# Shaping a minibinder against peptide deformylase

Peptide deformylase is the enzyme that removes the formyl group from the first methionine of newly made proteins. The site considered here lies toward its N-terminus, where helices and loops present nonpolar side chains among charged ones.

Target sequence: MKRQAYVRRILIEPDPLLHKVAKKVGDLELRMPLTQQLIDDMLATMYAAPGIGLAAPQVGVAKRIVVVHVGDDPQAHAIVNPVLSDFEGEVVAPEGCLSIPGKVGDVTRAERCRVSGLERNGKKTSFLAEGMLARCFQHEVDHLDGILILDKAQNIRDAVPVETPEKEREEEGNTSVARIEA

The starting minibinder, 91 residues long: NPLIEALYNYSEDEILKLLDKAYKKAGLDFSKKALEAIYEALMLYAGHIVNPLNDEETQKNLKDIADFRVEYKGKEYTFDELYKIFKDFMQ

Computed backbone of the complex, before any changes:
């Protein structure tokens, strides 16, 4: 019953699999241990990286599965065959990608969108995502279509190392940019 | 492993079509229901390959594979026989 989750290797650009259009997961396929193991491994891989999102192509599997865990959400999302709709708003913010280490770019995303698909148990789900959650889902679903932030971002630049200690100064206007890994 | 690669890179429908082709080439014209059962057995077997833990779920899956049978024109085929046909076709 309890499978051991394994951290998988994350594919790095320019791996050709990152550019493929991922295949839908069938109903029988979703129920099988092979698929459930992949989802467990994707969650473990995302946390170990660390990242706030991961798509199956990033671990070498051309299937339409994404995992997302942003902010203080009590639980991760694992969405199979996700479809995004009802896009509202427009926000530009920096994004990084686990498959493009050391880079960040400014990406325009909808502020809100509806996420629809299957939960890992096969039940249909649909919910409104906002803010960072919406941004992350748009980022991860792009991976399923072979789209990386390199295709959309402006002002692509080297990421600022997060390990550099920040001064505990009271000074405002600190321009340090935290890397959002997805 | 070629089976794992195929299962990760082809959709369920594409695998079912490949199975249909492989078995027809061997003279076996299985129904859609039979092809789906064979697909499930392949997925159970692949799950064992990627996670070979000796736990209760793995042992149950191995038993289900060992007991798996498909009948065609009065003859029963085992998982091993059906997997060999598919494996040879994928070569």
């Amino acid at each position: 019953m309890k499978r051991q989750a394994y951290v998988r290797r994350i594919l790095i650009e320019p791996d050709p699999l990152l550019h493929k259009v991922a295949k839908k997961v069938g109903d029988l396929e979703l129920r099988m241990p092979l698929t459930q193991q992949l989802i467990d491994d994707m969650l473990a891989t995302m946390y170990a990286a660390p990242g706030i999102g991961l798509a199956a192509p990033q671990v070498g599997v051309a299937k339409r599965i994404v995992v997302v865990h942003v902010g203080d959400d009590p639980q991760a999302h694992a969405i199979v065959n996700p479809v995004l709709s009802d896009f509202e708003g427009e926000v530009v913010a920096p994004e990084g990608c686990l498959s493009i280490p050391g880079k960040v770019g400014d990406v325009t995303r909808a502020e809100r969108c509806r996420v629809s698909g299957l939960e890992r148990n096969g039940k249909k789900t649909s919910f409104l995502a906002e803010g960072m959650l919406a941004r992350c889902f748009q980022h991860e679903v792009d991976h399923l279509d072979g789209i990386l932030i390199l295709d959309k971002a402006q002002n692509i630049r080297d990421a600022v190392p997060v390990e550099t200690p920040e001064k505990e100064r009271e000074e405002e206007g600190n321009t340090s940019v935290a890397r959002i890994e997805a | 492993n070629p089976l794992i690669e195929a299962l990760y890179n082809y959709s369920e429908d594409e695998i079912l079509k490949l199975l249909d082709k492989a078995y027809k080439k061997a003279g076996l014209d299985f129904s859609k229901k039979a092809l789906e059962a064979i697909y499930e057995a392949l997925m159970l077997y692949a799950g064992h390959i990627v996670n070979p833990l000796n736990d209760e779920e793995t042992q149950k899956n191995l038993k289900d594979i060992a007991d798996f049978r498909v009948e065609y024109k009065g003859k029963e085929y085992t998982f091993d026989e059906l997997y060999k046909i598919f494996k040879d076709f994928m070569q």

Each effect below comes from comparing computationally predicted interfaces, so neither structures nor outcomes are measured. Every trial makes a substitution in the best design so far, called the parent, and is judged against it.

## The rim of the interface

Binder N9, at the end of helix 1, only grazes target L17, K20, K23, A62 and K63. With lysines so close, what does the negative charge of N9D do?

Prediction: The variant ranks about level with the parent. D9 merely brushes target K23 and forms no salt bridge, so the charge seems to find no partner. A backbone hydrogen bond between binder Y8 and target A62 disappears at no evident cost.

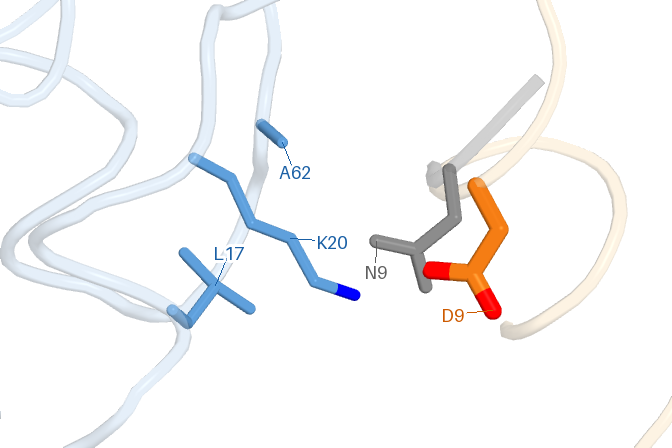
N9D with target L17, K20 and A62, showing the old side chain in gray, the new one in orange and target residues in blue. These views use one predicted model apiece and draw its polar contacts as dashes; the text goes by what most predictions agree on, which may be fewer bonds.

In helix 4, binder E57 forms a salt bridge with target R3. What happens when E57D keeps the charge but shortens its reach?

Prediction: The ranking hardly moves. D57 gives up the bridge and makes only glancing contact with target K2, which suggests that this ion pair contributes little.

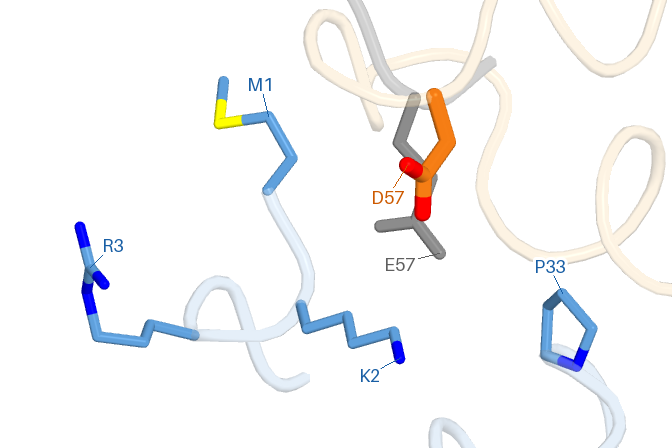
E57D with target M1, K2, R3 and P33.

## Helix 1 and the loop that follows

Binder Y8 hydrogen-bonds to target R8, rests against L34 and V61, and pairs its backbone with that of A62. How does Y8R, with another large side chain capable of hydrogen bonding, compare?

Prediction: It is predicted to destabilize the complex greatly. The arginine keeps the V61 contact and the backbone bond, but loses the L34 packing and the hydrogen bond to target R8, which now faces another positive charge. Binder A46 also loses contact with L34. Repulsion and poorer packing probably both contribute.

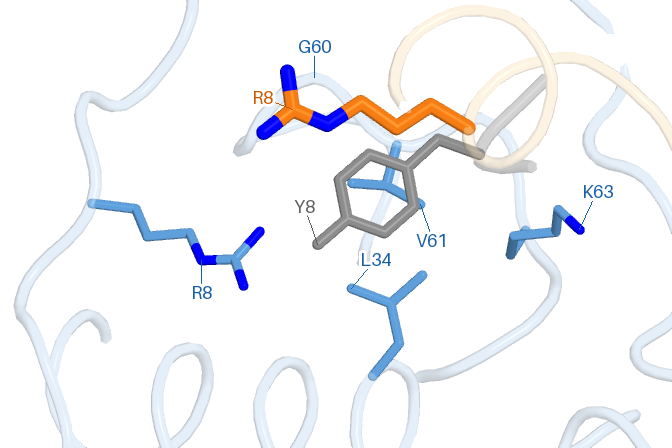
Y8R with target R8, L34, G60, V61 and K63.

In the loop, binder S11 lightly brushes target K23, K24 and K63. What comes of the extra methyl group in S11T?

Prediction: The design ranks far lower. T11 now lies against target K23, and the backbone bond from binder Y8 to target A62 is gone. N9D loses that bond without penalty, so the contacts do not explain the drop. Perhaps a branched side chain strains the loop.

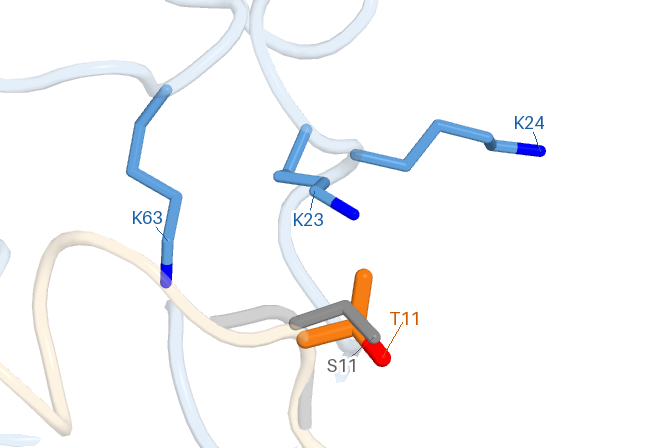
S11T with target K23, K24 and K63.

## Helix 3 beside target L34

Binder V50 sits against target L34. How does the complex respond when V50S puts a small polar side chain there?

Prediction: Its stability is expected to stay much the same. S50 scarcely reaches L34, and the backbone bond between binder Y8 and target A62 is again absent. The valine appears to be a dispensable part of the packing around this leucine.

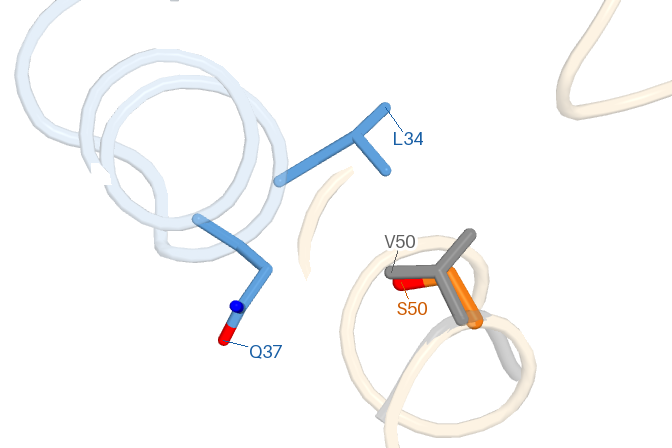
V50S with target L34 and Q37.

One helical turn earlier, binder A46 also meets target L34. What does the larger hydrophobic side chain of A46L bring?

Prediction: This variant falls far below the parent. L46 makes no consistent contact with the target, so even the alanine's packing is lost. The likely reading is that the space accommodates a methyl group but not a leucine.

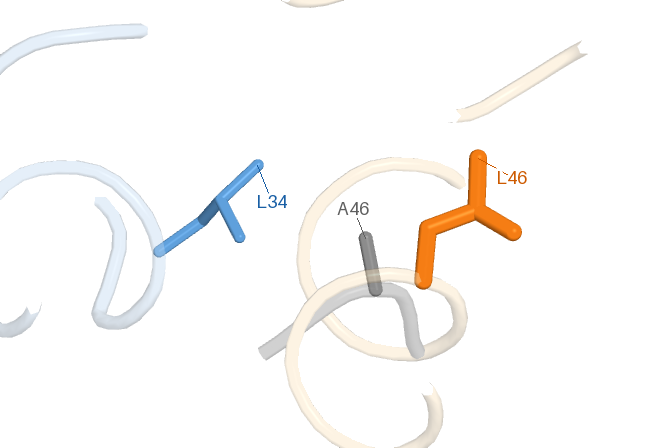
A46L with target L34.

## The stretch facing target V61 to K63

Return to binder Y8, whose side chain engages target R8, L34 and V61 while its backbone pairs with A62. What follows when Y8A trims it to a methyl group?

Prediction: The design ranks far lower, and the binder can no longer be placed reliably on the target. There are thus no new contacts to interpret. Since alanine retains the same backbone groups, the missing ring and hydroxyl are the probable cause.

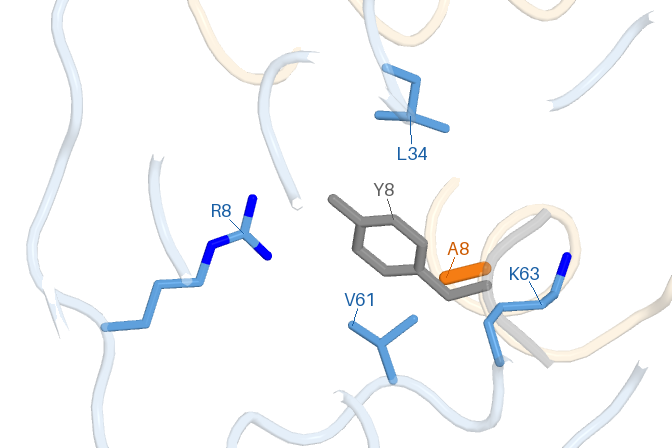
Y8A laid onto the parent's pose, with target R8, L34, V61 and K63.

Binder Y10, in the loop, hydrogen-bonds to target K63 through its backbone. What is the effect of Y10D, which exchanges its ring for a short acid?

Prediction: The substitution is predicted to destabilize the complex. D10 keeps the bond to K63, and the only loss is the link from binder Y8 to target A62, which has been expendable elsewhere. The contacts leave the result unexplained, though another acid may sit poorly near the binder's own E12, D13 and E14.

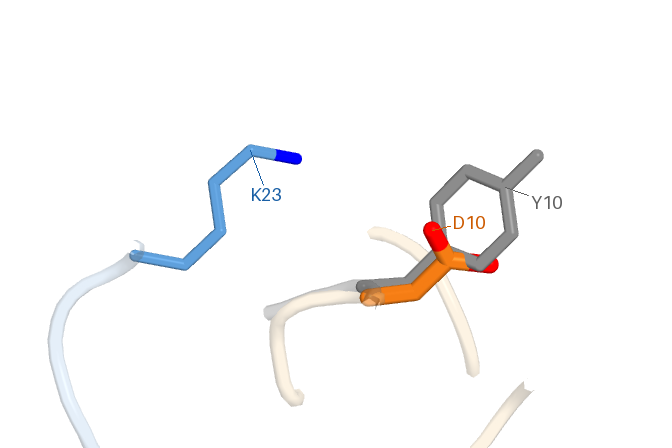
Y10D with target K23.

Binder L7 leans on target L34, and its backbone hydrogen-bonds to K63. How does the long, charged side chain of L7K fare?

Prediction: It ranks far below the parent, with no dependable binding arrangement. A plausible reason is that lysine brings a charge into nonpolar surroundings, close to the positive K63. The leucine may also help hold the binder's own helices together.

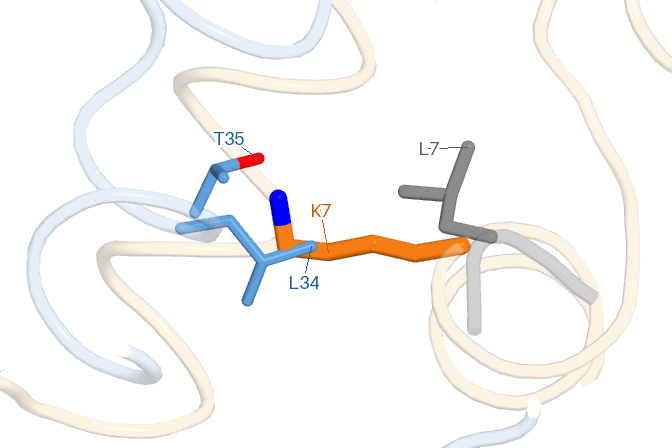
L7K laid onto the parent's pose, with target L34 and T35.

Binder Y8 offers both a hydrogen bond to target R8 and a nonpolar face to L34 and V61. Where does Y8Q land, with an amide that can hydrogen-bond?

Prediction: A large destabilization is predicted, and again the binder's placement is uncertain. Arginine, alanine and glutamine all fall well short of tyrosine, which suggests that length or polarity cannot replace a ring combining packing with a well-placed hydroxyl. The starting design remains the parent.

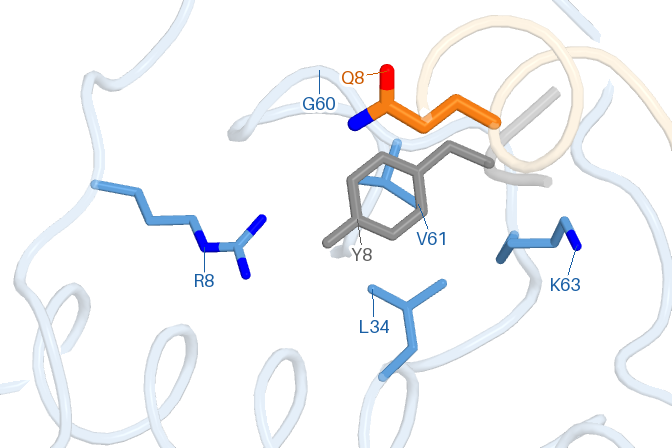
Y8Q laid onto the parent's pose, with target R8, L34, G60, V61 and K63.

## Along helix 3

Binder E40 lies against target L28 and M32. What changes when E40M supplies an uncharged side chain of similar length?

Prediction: The design ranks higher, and E40M is carried forward in the new parent. M40 touches the same L28 and M32, so the gain probably comes from better-matched chemistry. Methionine can cover these nonpolar residues without the cost of drawing a carboxylate away from water.

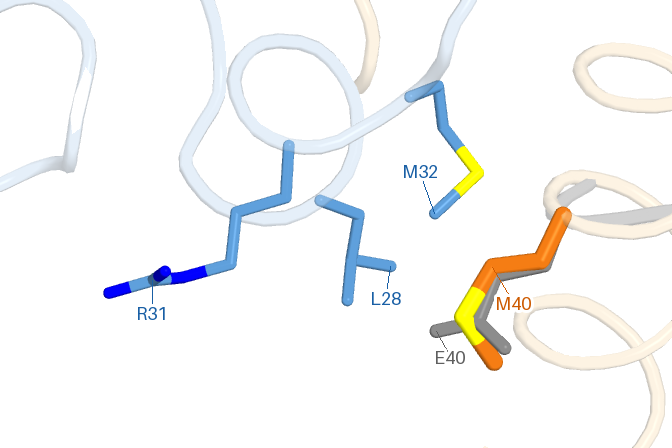
E40M with target L28, R31 and M32.

Binder G47 has no side chain and only skims target P33 and L34. What happens when G47Y installs an aromatic ring?

Prediction: This is predicted to stabilize the complex, and the parent becomes E40M+G47Y. Y47 settles against target P33, L34 and Q37. Nearby contacts shift: binder E14 gains packing with target K23 and binder N51 with target R3, while binder L7 leaves L34 and binder L44 leaves M32 and P33. The ring likely fills vacant space, and replacing glycine may also steady the helix. Compare A46L next door: adjacent helical positions point in different directions and can respond very differently to bulk.

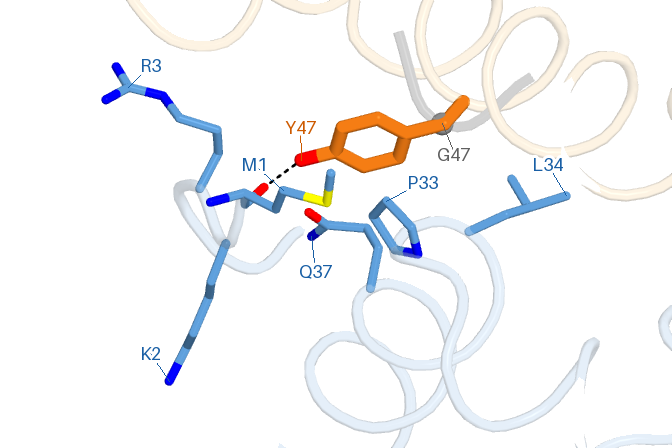
G47Y with target M1, K2, R3, P33, L34 and Q37.

Binder I49 makes no lasting contact with the target. Does I49L, which moves the branch point of the side chain, make a difference?

Prediction: The ranking is essentially unchanged, and the parent is kept. L49 does not engage the target either, as one might expect of a conservative exchange away from the binding face.

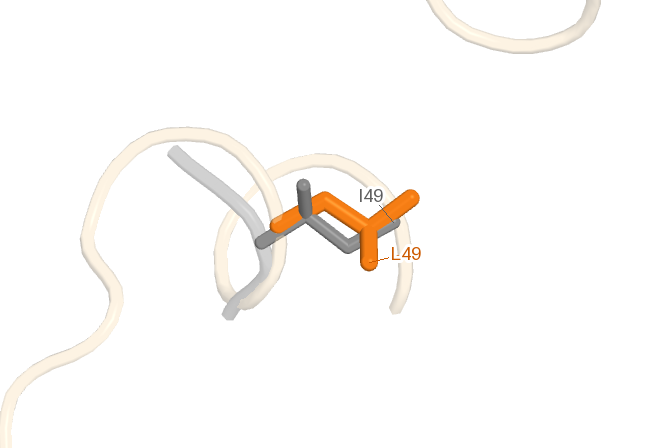
I49L, with no target residue close enough to be drawn.

## The polar flanks

In helix 2, binder E12 nestles against target G26 and L28 and hydrogen-bonds to the backbone of D27, L28 and E29. It also lies near the negative side chain of E29. How does the balance shift with the nonpolar E12I?

Prediction: The variant ranks lower. I12 still touches L28, but the hydrogen bonds and the G26 contact vanish. Binder L7 regains target L34, while binder M43 loses target E29 and binder N51 loses target R3. The glutamate's hold on the backbone seems to outweigh any repulsion. Unlike the original E40, this acid has polar partners.

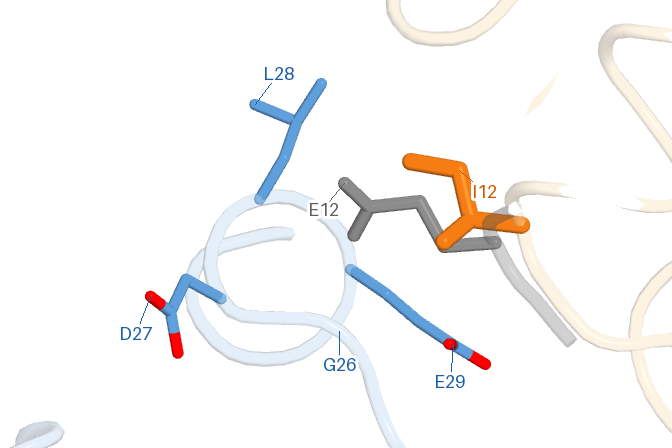
E12I with target G26, D27, L28 and E29.

In the current parent, binder N9 hydrogen-bonds to target K20. What results from N9L, similar in size but nonpolar?

Prediction: Variant and parent rank about equally, so asparagine stays. L9 forfeits the hydrogen bond and only grazes target L17, K23, A62 and K63. Together with N9D, this suggests that little depends on this side chain.

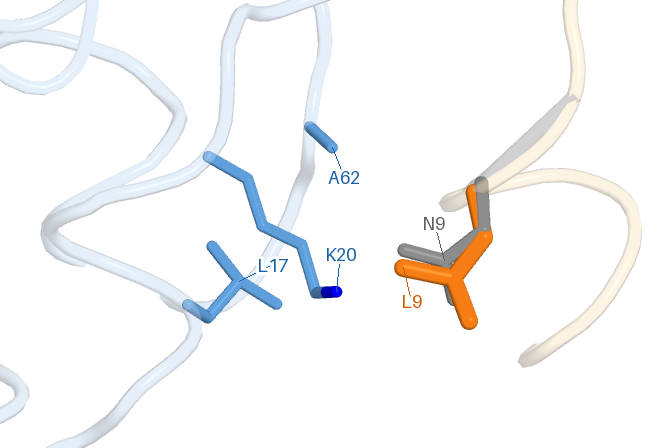
N9L with target L17, K20 and A62.

Binder Y10 still reaches target K63 through its backbone. What does a positive charge do here, in Y10K?

Prediction: No appreciable change in stability is expected, and the substitution is not retained. K10 preserves the backbone bond, and binder L44 regains contact with target P33. The ring therefore seems unnecessary, and the penalty for Y10D more likely reflects aspartate's charge or shape.

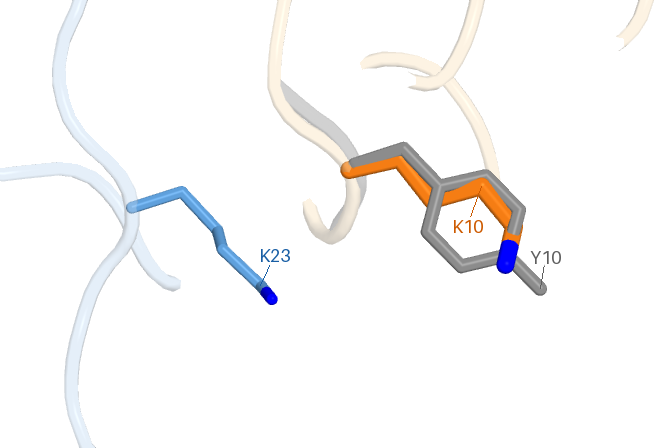
Y10K with target K23.

Binder E57 now rests against target M1 and hydrogen-bonds to its backbone. How does the broad ring of E57W affect the design?

Prediction: It ranks about the same, leaving the parent in place. W57 trades M1 for packing against target R3 and P33. Binder Y47 gains a hydrogen bond to target Q37, while binder N51 loses its contact with R3. These changes may cancel, or, as E57D also suggests, this position may simply matter little.

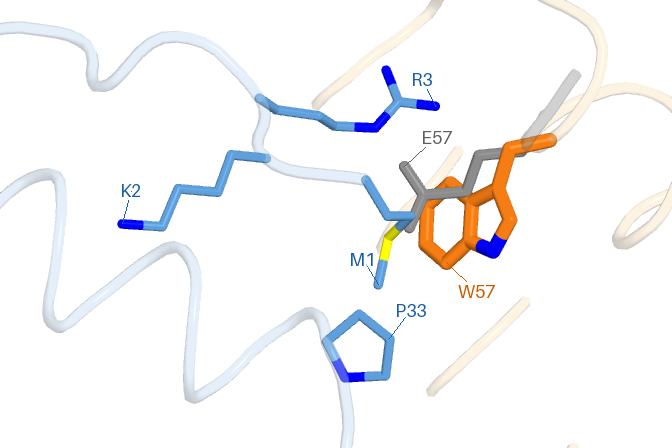
E57W with target M1, K2, R3 and P33.

## The interface as a whole

The best design is E40M+G47Y, which ranks far higher than the start and has a confidently predicted interface.

Its sequence: NPLIEALYNYSEDEILKLLDKAYKKAGLDFSKKALEAIYMALMLYAYHIVNPLNDEETQKNLKDIADFRVEYKGKEYTFDELYKIFKDFMQ

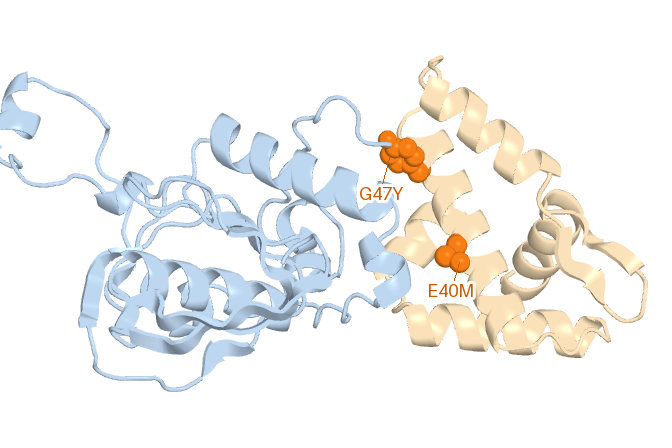
The whole final complex, with the target in pale blue, the binder in pale orange and the side chains changed by E40M+G47Y as orange spheres.

What does this target want from a binder? The predictions favor close, largely nonpolar coverage of target L28, M32, P33 and L34. In the final design, binder M40 lies against M32, and binder Y47 spans P33, L34 and Q37. Binder Y39 and M43 share this surface, although their contributions are untested. Bulk has to be placed with care: position 47 favors tyrosine over glycine, whereas position 46 strongly favors alanine over leucine.

Beside that patch, the predictions favor tyrosine at binder position 8, meeting target R8, L34 and V61, and glutamate at position 12, holding the target backbone from D27 to E29. They also favor keeping binder L7 and S11. They weigh against a positive charge at position 7 or 8, removal of the ring at 8, aspartate at 10, threonine at 11 and isoleucine at 12. Binder positions 9, 49, 50 and 57 tolerate the substitutions tried and appear to leave the most freedom.